Reading a minibinder's interface with isopentenyl-diphosphate Delta-isomerase

The binder covers a surface of this bacterial isomerase built largely from strands, with several aromatic side chains on show and a helix alongside. It is a 92-residue minibinder that initially meets the target mostly through its second and third helices.

Target sequence: EKIEAHEKALLHRAFSVFIFNDDGELLLQQRAVSKYHSGGLWTNTCCSHPRPGETTIDAAKRRLREEMGFETSLSKAFDFVYKSNFENGLTEHEFDHVYIGYYNGNVLPDHNEVENYAFRSLEKISEYLH

Starting binder: MEEPRISFKDFVQLAIELLKRLAKKSKSRESRLRRAARFVTLINMAQRLGGKKVPEEDVKPIVEQILSQSGDPELVRRFERLIREYFRERRR

Here is the predicted structure of the unmutated complex.
């Protein structure tokens, strides 16, 4: 049995950041169009992986500033473990840490990574997320 | 014997219905935002799975982790009831 690759997959940490405004709308980002031929996918405010030795909260704050151009206080909402086997034989096994924050100021995205942004109500987000 | 299967999208639809029924009971903005984050996470998981069917054993632990950390035992109980009803109907 080949188990070494599976054991390393168990160490994959991740974070998700959800930023809301006064109206309770979620800040979405559109990934840079150059990376997707369907015109860029809309996704959460910010999602990524921490660097080795970096805490998930520090990574969340760093990437939010890098991608969206602002800083705000973040609170941990929950975490969960997710495992998925892809058709190409790869396994994704994440320990995802979810942070929430509140912000009503200017969003200044890094156009190398983010094509556009929008605040959307929760009732409509399923229409935007792909 | 083949176990009943559910798409993660179907699971998320059940969660959406439950969250809508409970939304008007939220007392604080913090509580509403934490609930919203759980809702968005469930939507993301459904879209990541792309509508493919997965066994309940793969979906249930993810949803339970997300909902059990809410601090709202009524939310968990109502969702568990919806899940049981969903799978009971699929066995007919």
């Amino acid at each position: 049995e080949k188990i070494e690759a599976h054991e390393k997959a168990l160490l994959h940490r991740a974070f998700s950041v959800f930023i809301f405004n006064d109206d309770g709308e979620l800040l979405l980002q559109q990934r840079a169009v150059s990376k997707y031929h369907s015109g860029g996918l809309w996704t959460n405010t910010c999602c990524s992986h921490p660097r080795p030795g970096e805490t998930t909260i520090d990574a969340a704050k760093r990437r939010l500033r890098e991608e969206m151009g602002f800083e705000t206080s973040l609170s941990k909402a929950f975490d969960f473990v997710y495992k998925s086997n892809f058709e190409n034989g790869l396994t994704e096994h994440e320990f995802d840490h979810v942070y929430i924050g509140y912000y009503n100021g200017n969003v200044l995205p890094d156009h190398n990574e983010v094509e556009n942004y929008a605040f959307r109500s929760l009732e409509k987000i399923s229409e935007y997320l792909h | 014997m083949e176990e009943p299967r559910i798409s993660f999208k179907d699971f998320v639809q059940l969660a959406i219905e439950l969250l809508k029924r409970l939304a008007k009971k939220s007392k604080s903005r913090e509580s509403r935002l934490r609930r919203a984050a759980r809702f968005v996470t469930l939507i993301n998981m459904a879209q990541r799975l792309g509508g493919k069917k997965v066994p309940e054993e793969d979906v249930k632990p993810i949803v339970e982790q997300i909902l059990s950390q809410s601090g709202d035992p009524e939310l968990v109980r109502r969702f568990e009831r919806l899940i049981r009803e969903y799978f009971r109907e699929r066995r007919r």

Nothing here is measured in a laboratory: every structure and every outcome is a computed prediction. Each mutant is made from and compared with the incumbent, the best design so far. Changes are always in the binder, and residues belong to the binder unless marked as the target's.

Mutant 1. Problem: I43, in helix 2, rests on target S126 and L129, L49 grazes target Y82, and loop residue K52 has no steady partner. Do I43F, L49Q and K52F weaken or strengthen the predicted grip? Solution: They weaken it greatly. F43 meets target I125, Y128 and L129, Q49 hydrogen-bonds to target S84, and F52 lies against target F86 and E87. New contacts need not mean a better fit; the ring at 43 may be too bulky, but any of the changes could be responsible.

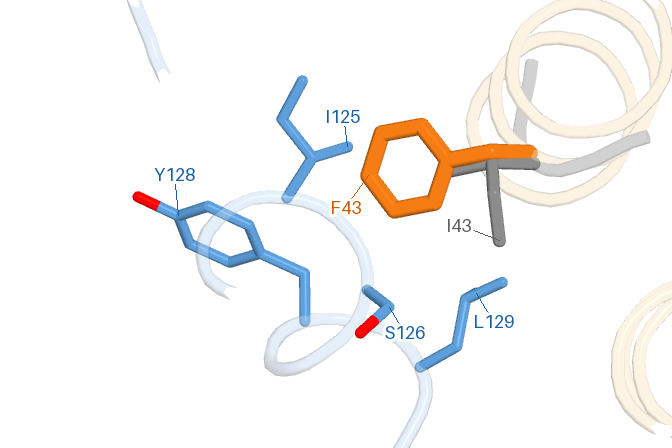
I43F near target I125, S126, Y128 and L129, with the old side chain gray, the new one orange and target residues blue. Each close-up shows one of several predicted models, with close polar atoms joined by dashes; some don't hold up in repeat predictions, and the text doesn't count them.

Mutant 2. Problem: In helix 2, V40 touches target F18 and L26, and M45 lies across target F80 and Y82. Is V40Y with M45S predicted to be affinity-enhancing, affinity-reducing or neutral? Solution: Affinity-reducing. Y40 adds target I125, but S45 only brushes target Y82, and R29 and N44 lose their hydrogen bonds to the target. Serine is probably too small and polar to cover the aromatic rings, though the tyrosine may share the blame.

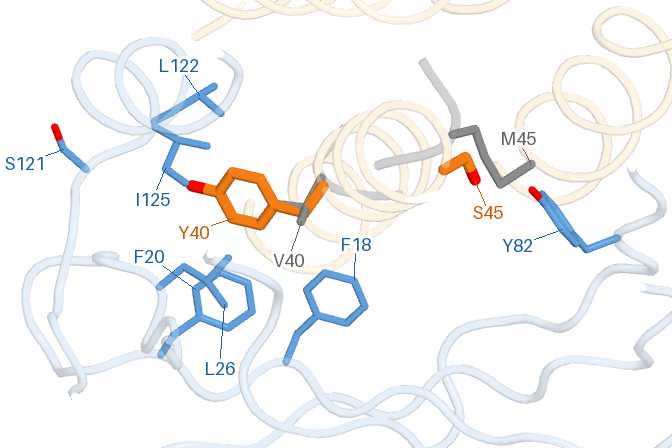
V40Y and M45S with target F18, L26, Y82 and I125.

Mutant 3. Problem: Along helix 2, L33 sits on target F20, R34 bonds to the target K76 backbone and touches target I100, and R38 rests on target F78. Good or bad for predicted binding: L33K, R34F and R38K? Solution: Very bad. The binder no longer settles into a trustworthy position, so there are no new contacts to interpret. Phenylalanine cannot make arginine's side-chain hydrogen bonds, which is one possible cause.

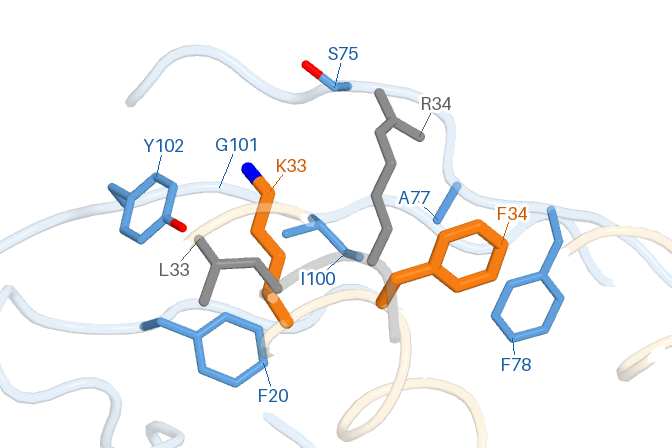
R34F and L33K with target F20, S75, I100 and Y102.

Mutant 4. Problem: K20, in helix 1, has no steady partner; in helix 2, A36 touches target F20 and N44 hydrogen-bonds to the target's own N44. Can K20V, A36T and N44M out-bind the incumbent in the model? Solution: Yes, and this mutant becomes the incumbent. V20 reaches target L122 and E123, T36 keeps target F20, and M44 settles against target T43 and N44. Added nonpolar contact may outweigh the hydrogen bonds lost from N44 and R29, though the credit cannot be divided.

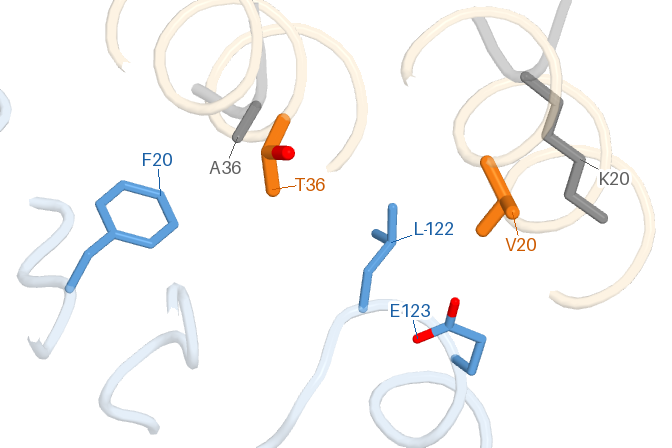
A36T and K20V with target F20, L122 and E123.

Mutant 5. Problem: R38 lies against target F78. The claim is that R38A and the incumbent have about equal predicted affinity. True or false? Solution: False; the mutant is predicted to bind far worse. A38 still touches target F78, but nearby R34 loses target S75, K76 and I100, gaining a bond to the target A77 backbone. A methyl group probably covers the ring poorly compared with arginine's long chain.

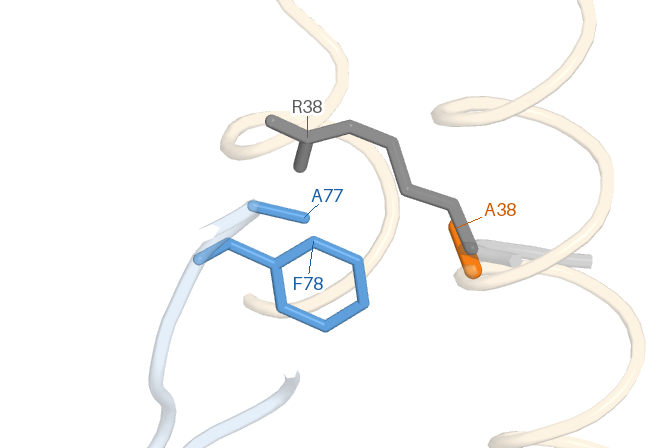
R38A beside target A77 and F78.

Mutant 6. Problem: Consider R38 on target F78 again. Does R38H loosen or tighten the modelled grip? Solution: It loosens it sharply. H38 keeps contact with target F78, while R34 loses its hydrogen bonds to target S75 and K76. Merely touching the ring seems insufficient, and a short, rigid imidazole may lack the reach this site needs.

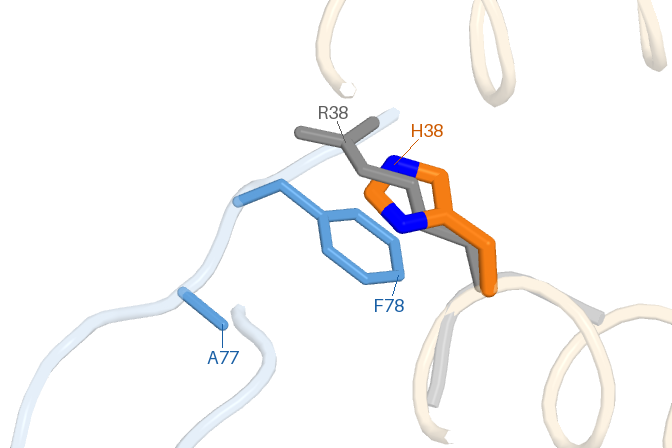
R38H beside target A77 and F78.

Mutant 7. Problem: Q47, in helix 2, touches target H130 and bonds to its backbone; I62, in helix 3, contacts target F80 and Y82. How would you classify Q47R with I62L for predicted affinity? Solution: Affinity-enhancing, and both changes are carried forward. R47 extends to target L41 and hydrogen-bonds to the target W42 backbone, while L62 keeps target Y82. Arginine's length and hydrogen-bond donors plausibly suit that backbone, although I62L may also contribute.

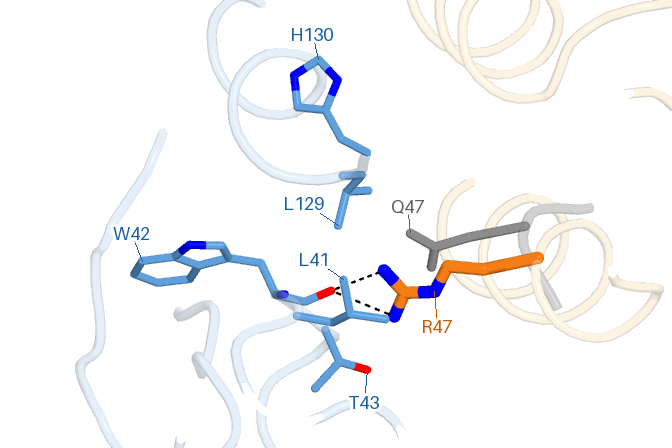
Q47R among target L41, W42, T43, L129 and H130.

Mutant 8. Problem: L19, in helix 1, touches target L122, and T36 touches target F20 and L122. Are L19I and T36I good or bad for predicted binding? Solution: Neither, so the incumbent stays. Both isoleucines keep the same partners, with some contacts shifting elsewhere. This nonpolar patch seems to accept similar branched side chains without rewarding the swap.

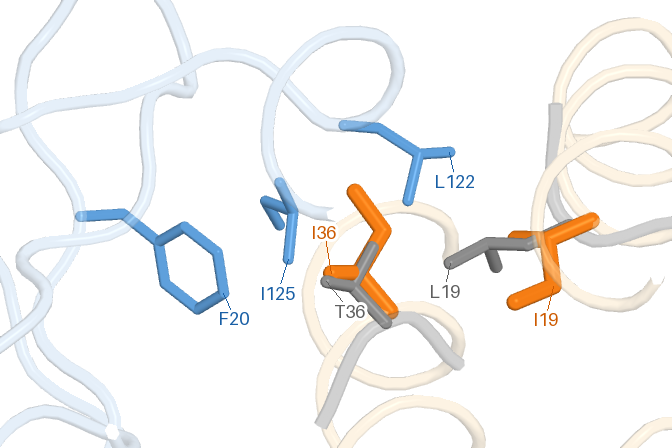
T36I and L19I with target F20, L122 and I125.

Mutant 9. Problem: E30, in helix 2, skims target Y102, while R47 touches target L41 and bonds to the target W42 backbone. Can E30A with R47E beat the incumbent's predicted binding? Solution: No, it falls short. A30 remains marginal, and E47 only grazes target L41 and H130. Glutamate is shorter and cannot donate a hydrogen bond to a backbone carbonyl, making R47E the likelier cause.

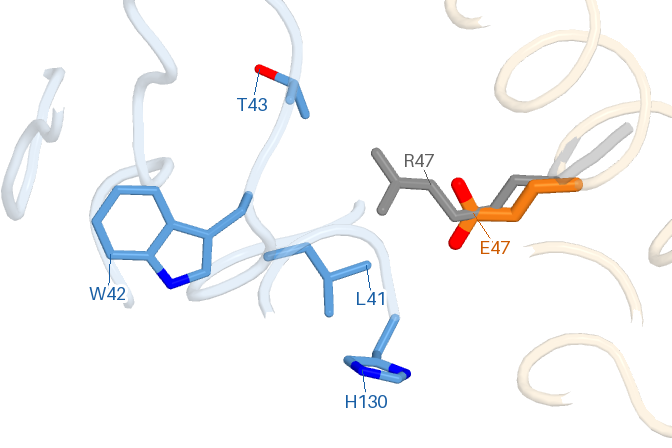
R47E with target L41, W42, T43 and H130.

Mutant 10. Problem: L33 contacts target F20, G24 and Y102, and V66's predecessor I66, in helix 3, contacts target F80. True or false: L33D with I66V binds about as well as the incumbent in the model? Solution: False; it is predicted to bind better and takes over. D33 keeps target F20 and hydrogen-bonds to target Y102, while V66 touches target F78 and F80. R29 gains a salt bridge to target D22, and R47 a bond to the target L129 backbone. A carboxylate suits a tyrosine hydroxyl, but the gain belongs to the pair.

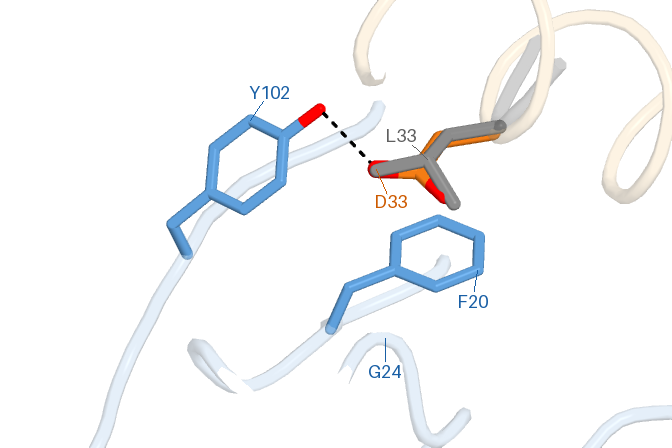
L33D with target F20, G24 and Y102.

Mutant 11. Problem: R34 hydrogen-bonds to target S75 and the backbone of target K76 and A77, and T36 touches target F20 and L122. Do R34Y and T36N weaken or strengthen the computed grip? Solution: They weaken it. Y34 lies on target A77 and I100 without those hydrogen bonds, and N36 loses target F20. Tyrosine probably cannot replace arginine's spread of donors, and asparagine may be too polar for its neighbours.

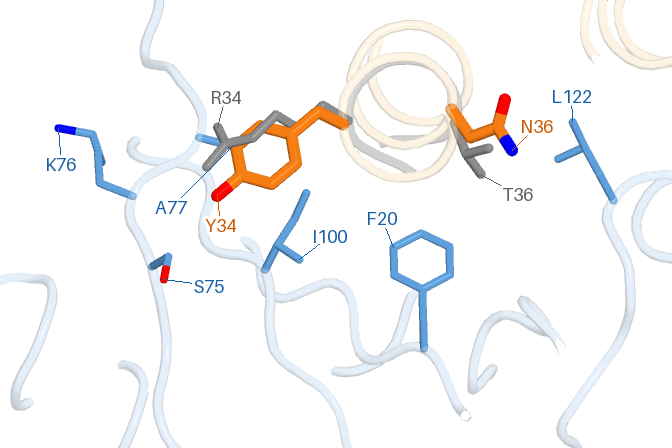
R34Y and T36N with target F20, S75, K76, A77, I100 and L122.

Mutant 12. Problem: In helix 1, V12 touches target S126 and V20 touches target L122 and E123; R47 meets target L41 and bonds to the backbone of target W42 and L129. Are V12T, V20R and R47V together expected to enhance affinity, reduce it or leave it alone? Solution: They are predicted to reduce it greatly. The binder adopts a different pose, with T12 on target L129 and neither R20 nor V47 holding a steady contact. Losing two attachment points at once may explain the move.

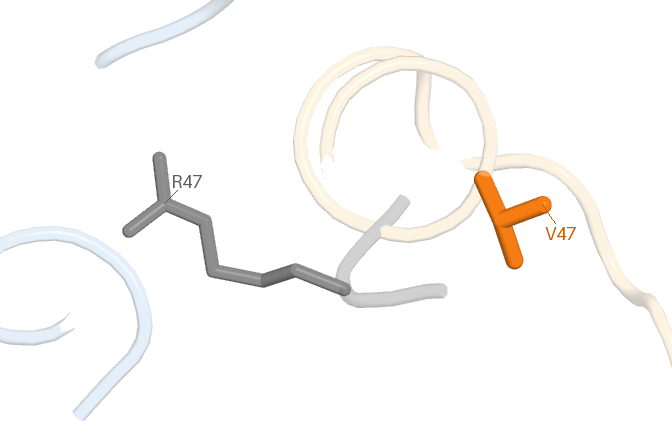
R47V with the old binder laid onto the new pose and no target residue close enough to draw.

Mutant 13. Problem: M44 rests against target T43 and L129. Good or bad for modelled binding: M44L? Solution: Neither good nor bad, and M44 stays. L44 keeps target T43 and trades target L129 for target N44. Leucine's similar size and nonpolar character probably let it fill much the same space.

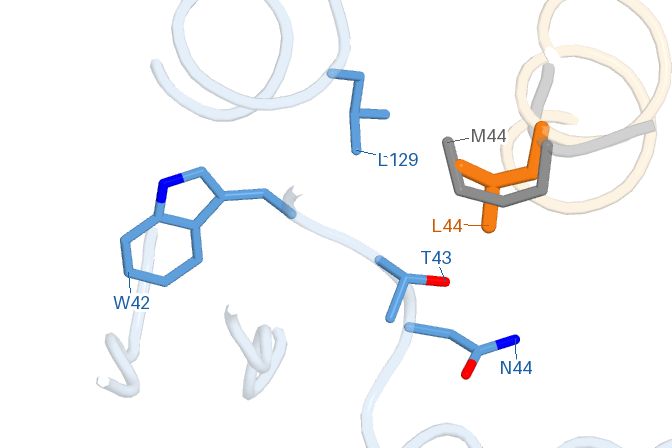
M44L with target W42, T43, N44 and L129.

Mutant 14. Problem: E30 lightly brushes target S75, I100 and Y102, and R38 lies on target F78. Can E30T with R38Q out-bind the incumbent in the prediction? Solution: No, it ties and is not kept. T30 remains peripheral and Q38 stays on target F78. Glutamine may retain flexible reach that alanine and histidine lack, unless E30T is compensating. R34 again loses contacts, including its bond to target K76, so that loss alone does not explain the earlier drops at position 38.

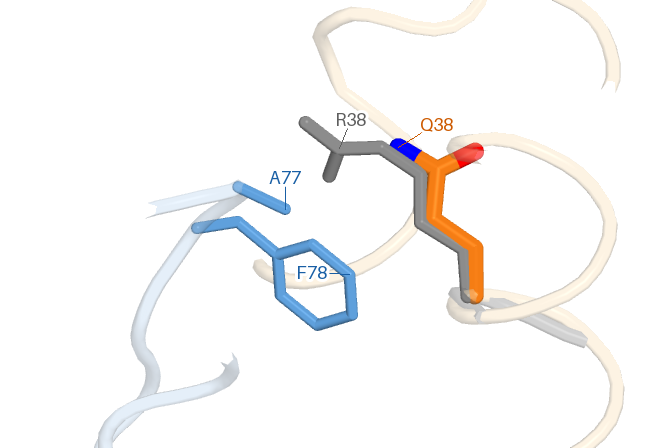
R38Q beside target A77 and F78.

Mutant 15. Problem: S70, in a loop, makes no steady contact with the target. Is it true or false that S70V leaves predicted binding about the same? Solution: False; the mutant is predicted to bind better and becomes the incumbent. V70 has no steady partner either, so the contacts do not explain the gain. An effect on the binder's own shape is possible.

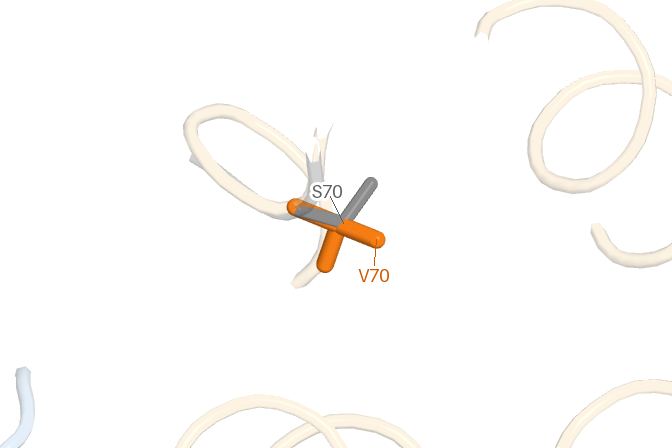
S70V, with no target residue close enough to draw.

Mutant 16. Problem: K9, in helix 1, grazes target H130, and V66 sits on target F78 and F80. Is the predicted grip weaker or stronger with K9N and V66N? Solution: Weaker. N9 rests on target H130, but N66 scarcely reaches the two rings, and T41 loses target F78 while M45 loses target F80. A polar amide probably disturbs this nonpolar cluster, though V66N is not tested alone.

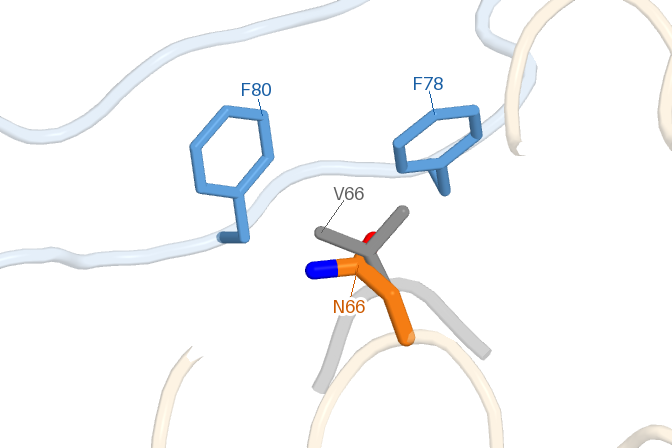
V66N beside target F78 and F80.

Mutant 17. Problem: Q13, in helix 1, just brushes target S126. Would you class Q13L as enhancing, reducing or neutral for predicted affinity? Solution: Neutral, and the incumbent stays. L13 is just as marginal beside target S126. A nonpolar side chain presumably gains little where it has almost nothing to bury itself against.

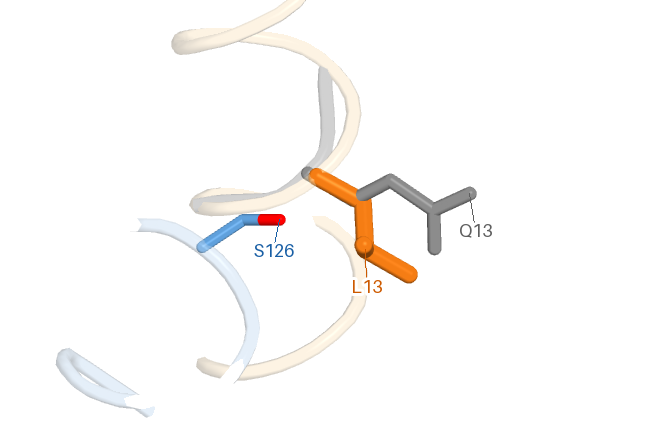
Q13L near target S126.

Mutant 18. Problem: T41, in helix 2, contacts target F78 and F80, and M44 contacts target T43 and L129. Are T41A and M44V good or bad for computed binding? Solution: Very bad. The pose shifts, A41 keeps only target F78, and V44 ends up against target F18, F78 and F80. Shrinking two nearby side chains may leave a gap that the binder slides to close.

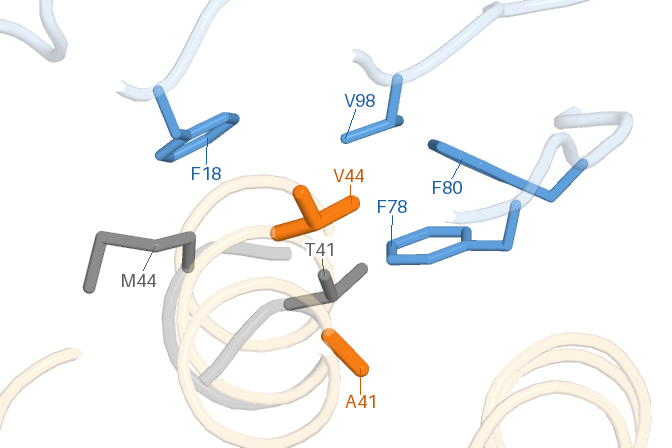
M44V and T41A with target F18, F78, F80 and V98, the old binder laid onto the new pose.

Mutant 19. Problem: R29, in helix 2, forms a salt bridge with target D22 and leans on target Y102; T41 contacts target F78 and F80. Can R29V with T41V out-bind the incumbent in the model? Solution: No, it falls far short. V29 loses the salt bridge and hardly reaches target Y102, while V41 keeps both rings and adds target F18. Contacts with target Y82, S84 and F86 are lost elsewhere. The missing arginine is a plausible cause, but threonine's hydroxyl may matter too.

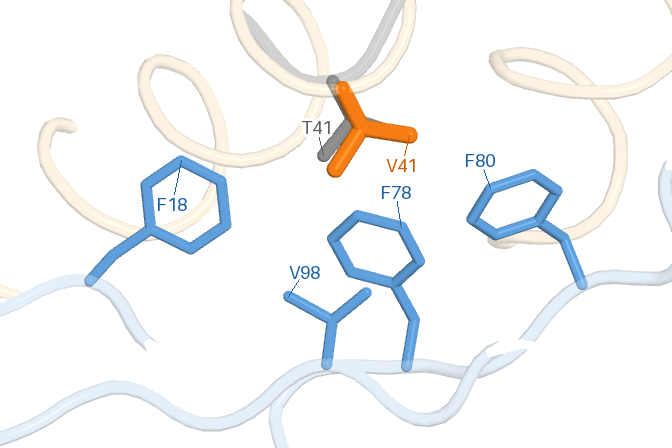
T41V among target F18, F78, F80 and V98.

The best design is mutant 15, which carries K20V, L33D, A36T, N44M, Q47R, I62L, I66V and S70V. It is predicted to bind far better than the starting binder, with a confidently modelled interface.

Final binder: MEEPRISFKDFVQLAIELLVRLAKKSKSRESRDRRTARFVTLIMMARRLGGKKVPEEDVKPLVEQVLSQVGDPELVRRFERLIREYFRERRR

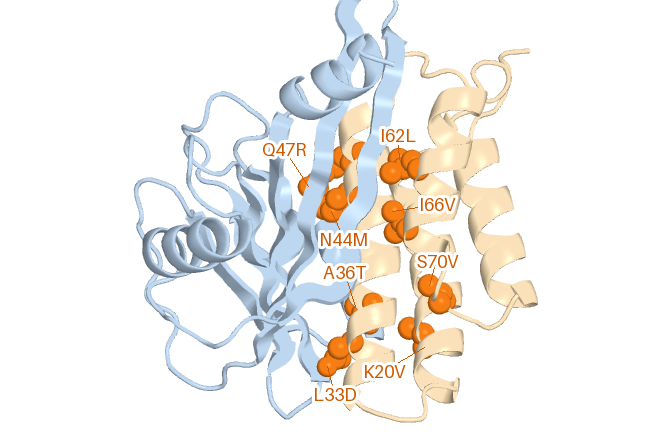
The whole final complex, with the target pale blue, the binder pale orange and the side chains that differ from the start as orange spheres.

What does this target want from a binder? The predictions favor a largely nonpolar centre, with A37 and V40 against target F18, and T41, M45, L62 and V66 covering target F78, F80 and Y82. Position 38 appears to need a long, flexible side chain beside target F78, arginine or perhaps glutamine. Methionine and leucine both suit position 44, threonine or isoleucine suits 36, and L19 and V20 cover target L122.

Around that centre, the predictions favor polar side chains with specific partners: R34 and R47 reaching target backbone, R29 pairing with target D22, and D33 bonding to target Y102. R48 pairs with target E92 and E94 but is never varied. Valine is favored over serine at 70, for reasons the interface does not reveal.

The clearest things to avoid are alanine and histidine at 38. With less certainty, because the changes come in groups, the predictions also disfavor aromatic replacements at 34, 40 and 43, small polar residues at 45 and 66, shrinking 41 and 44 together, and removing the arginines at 29 and 47.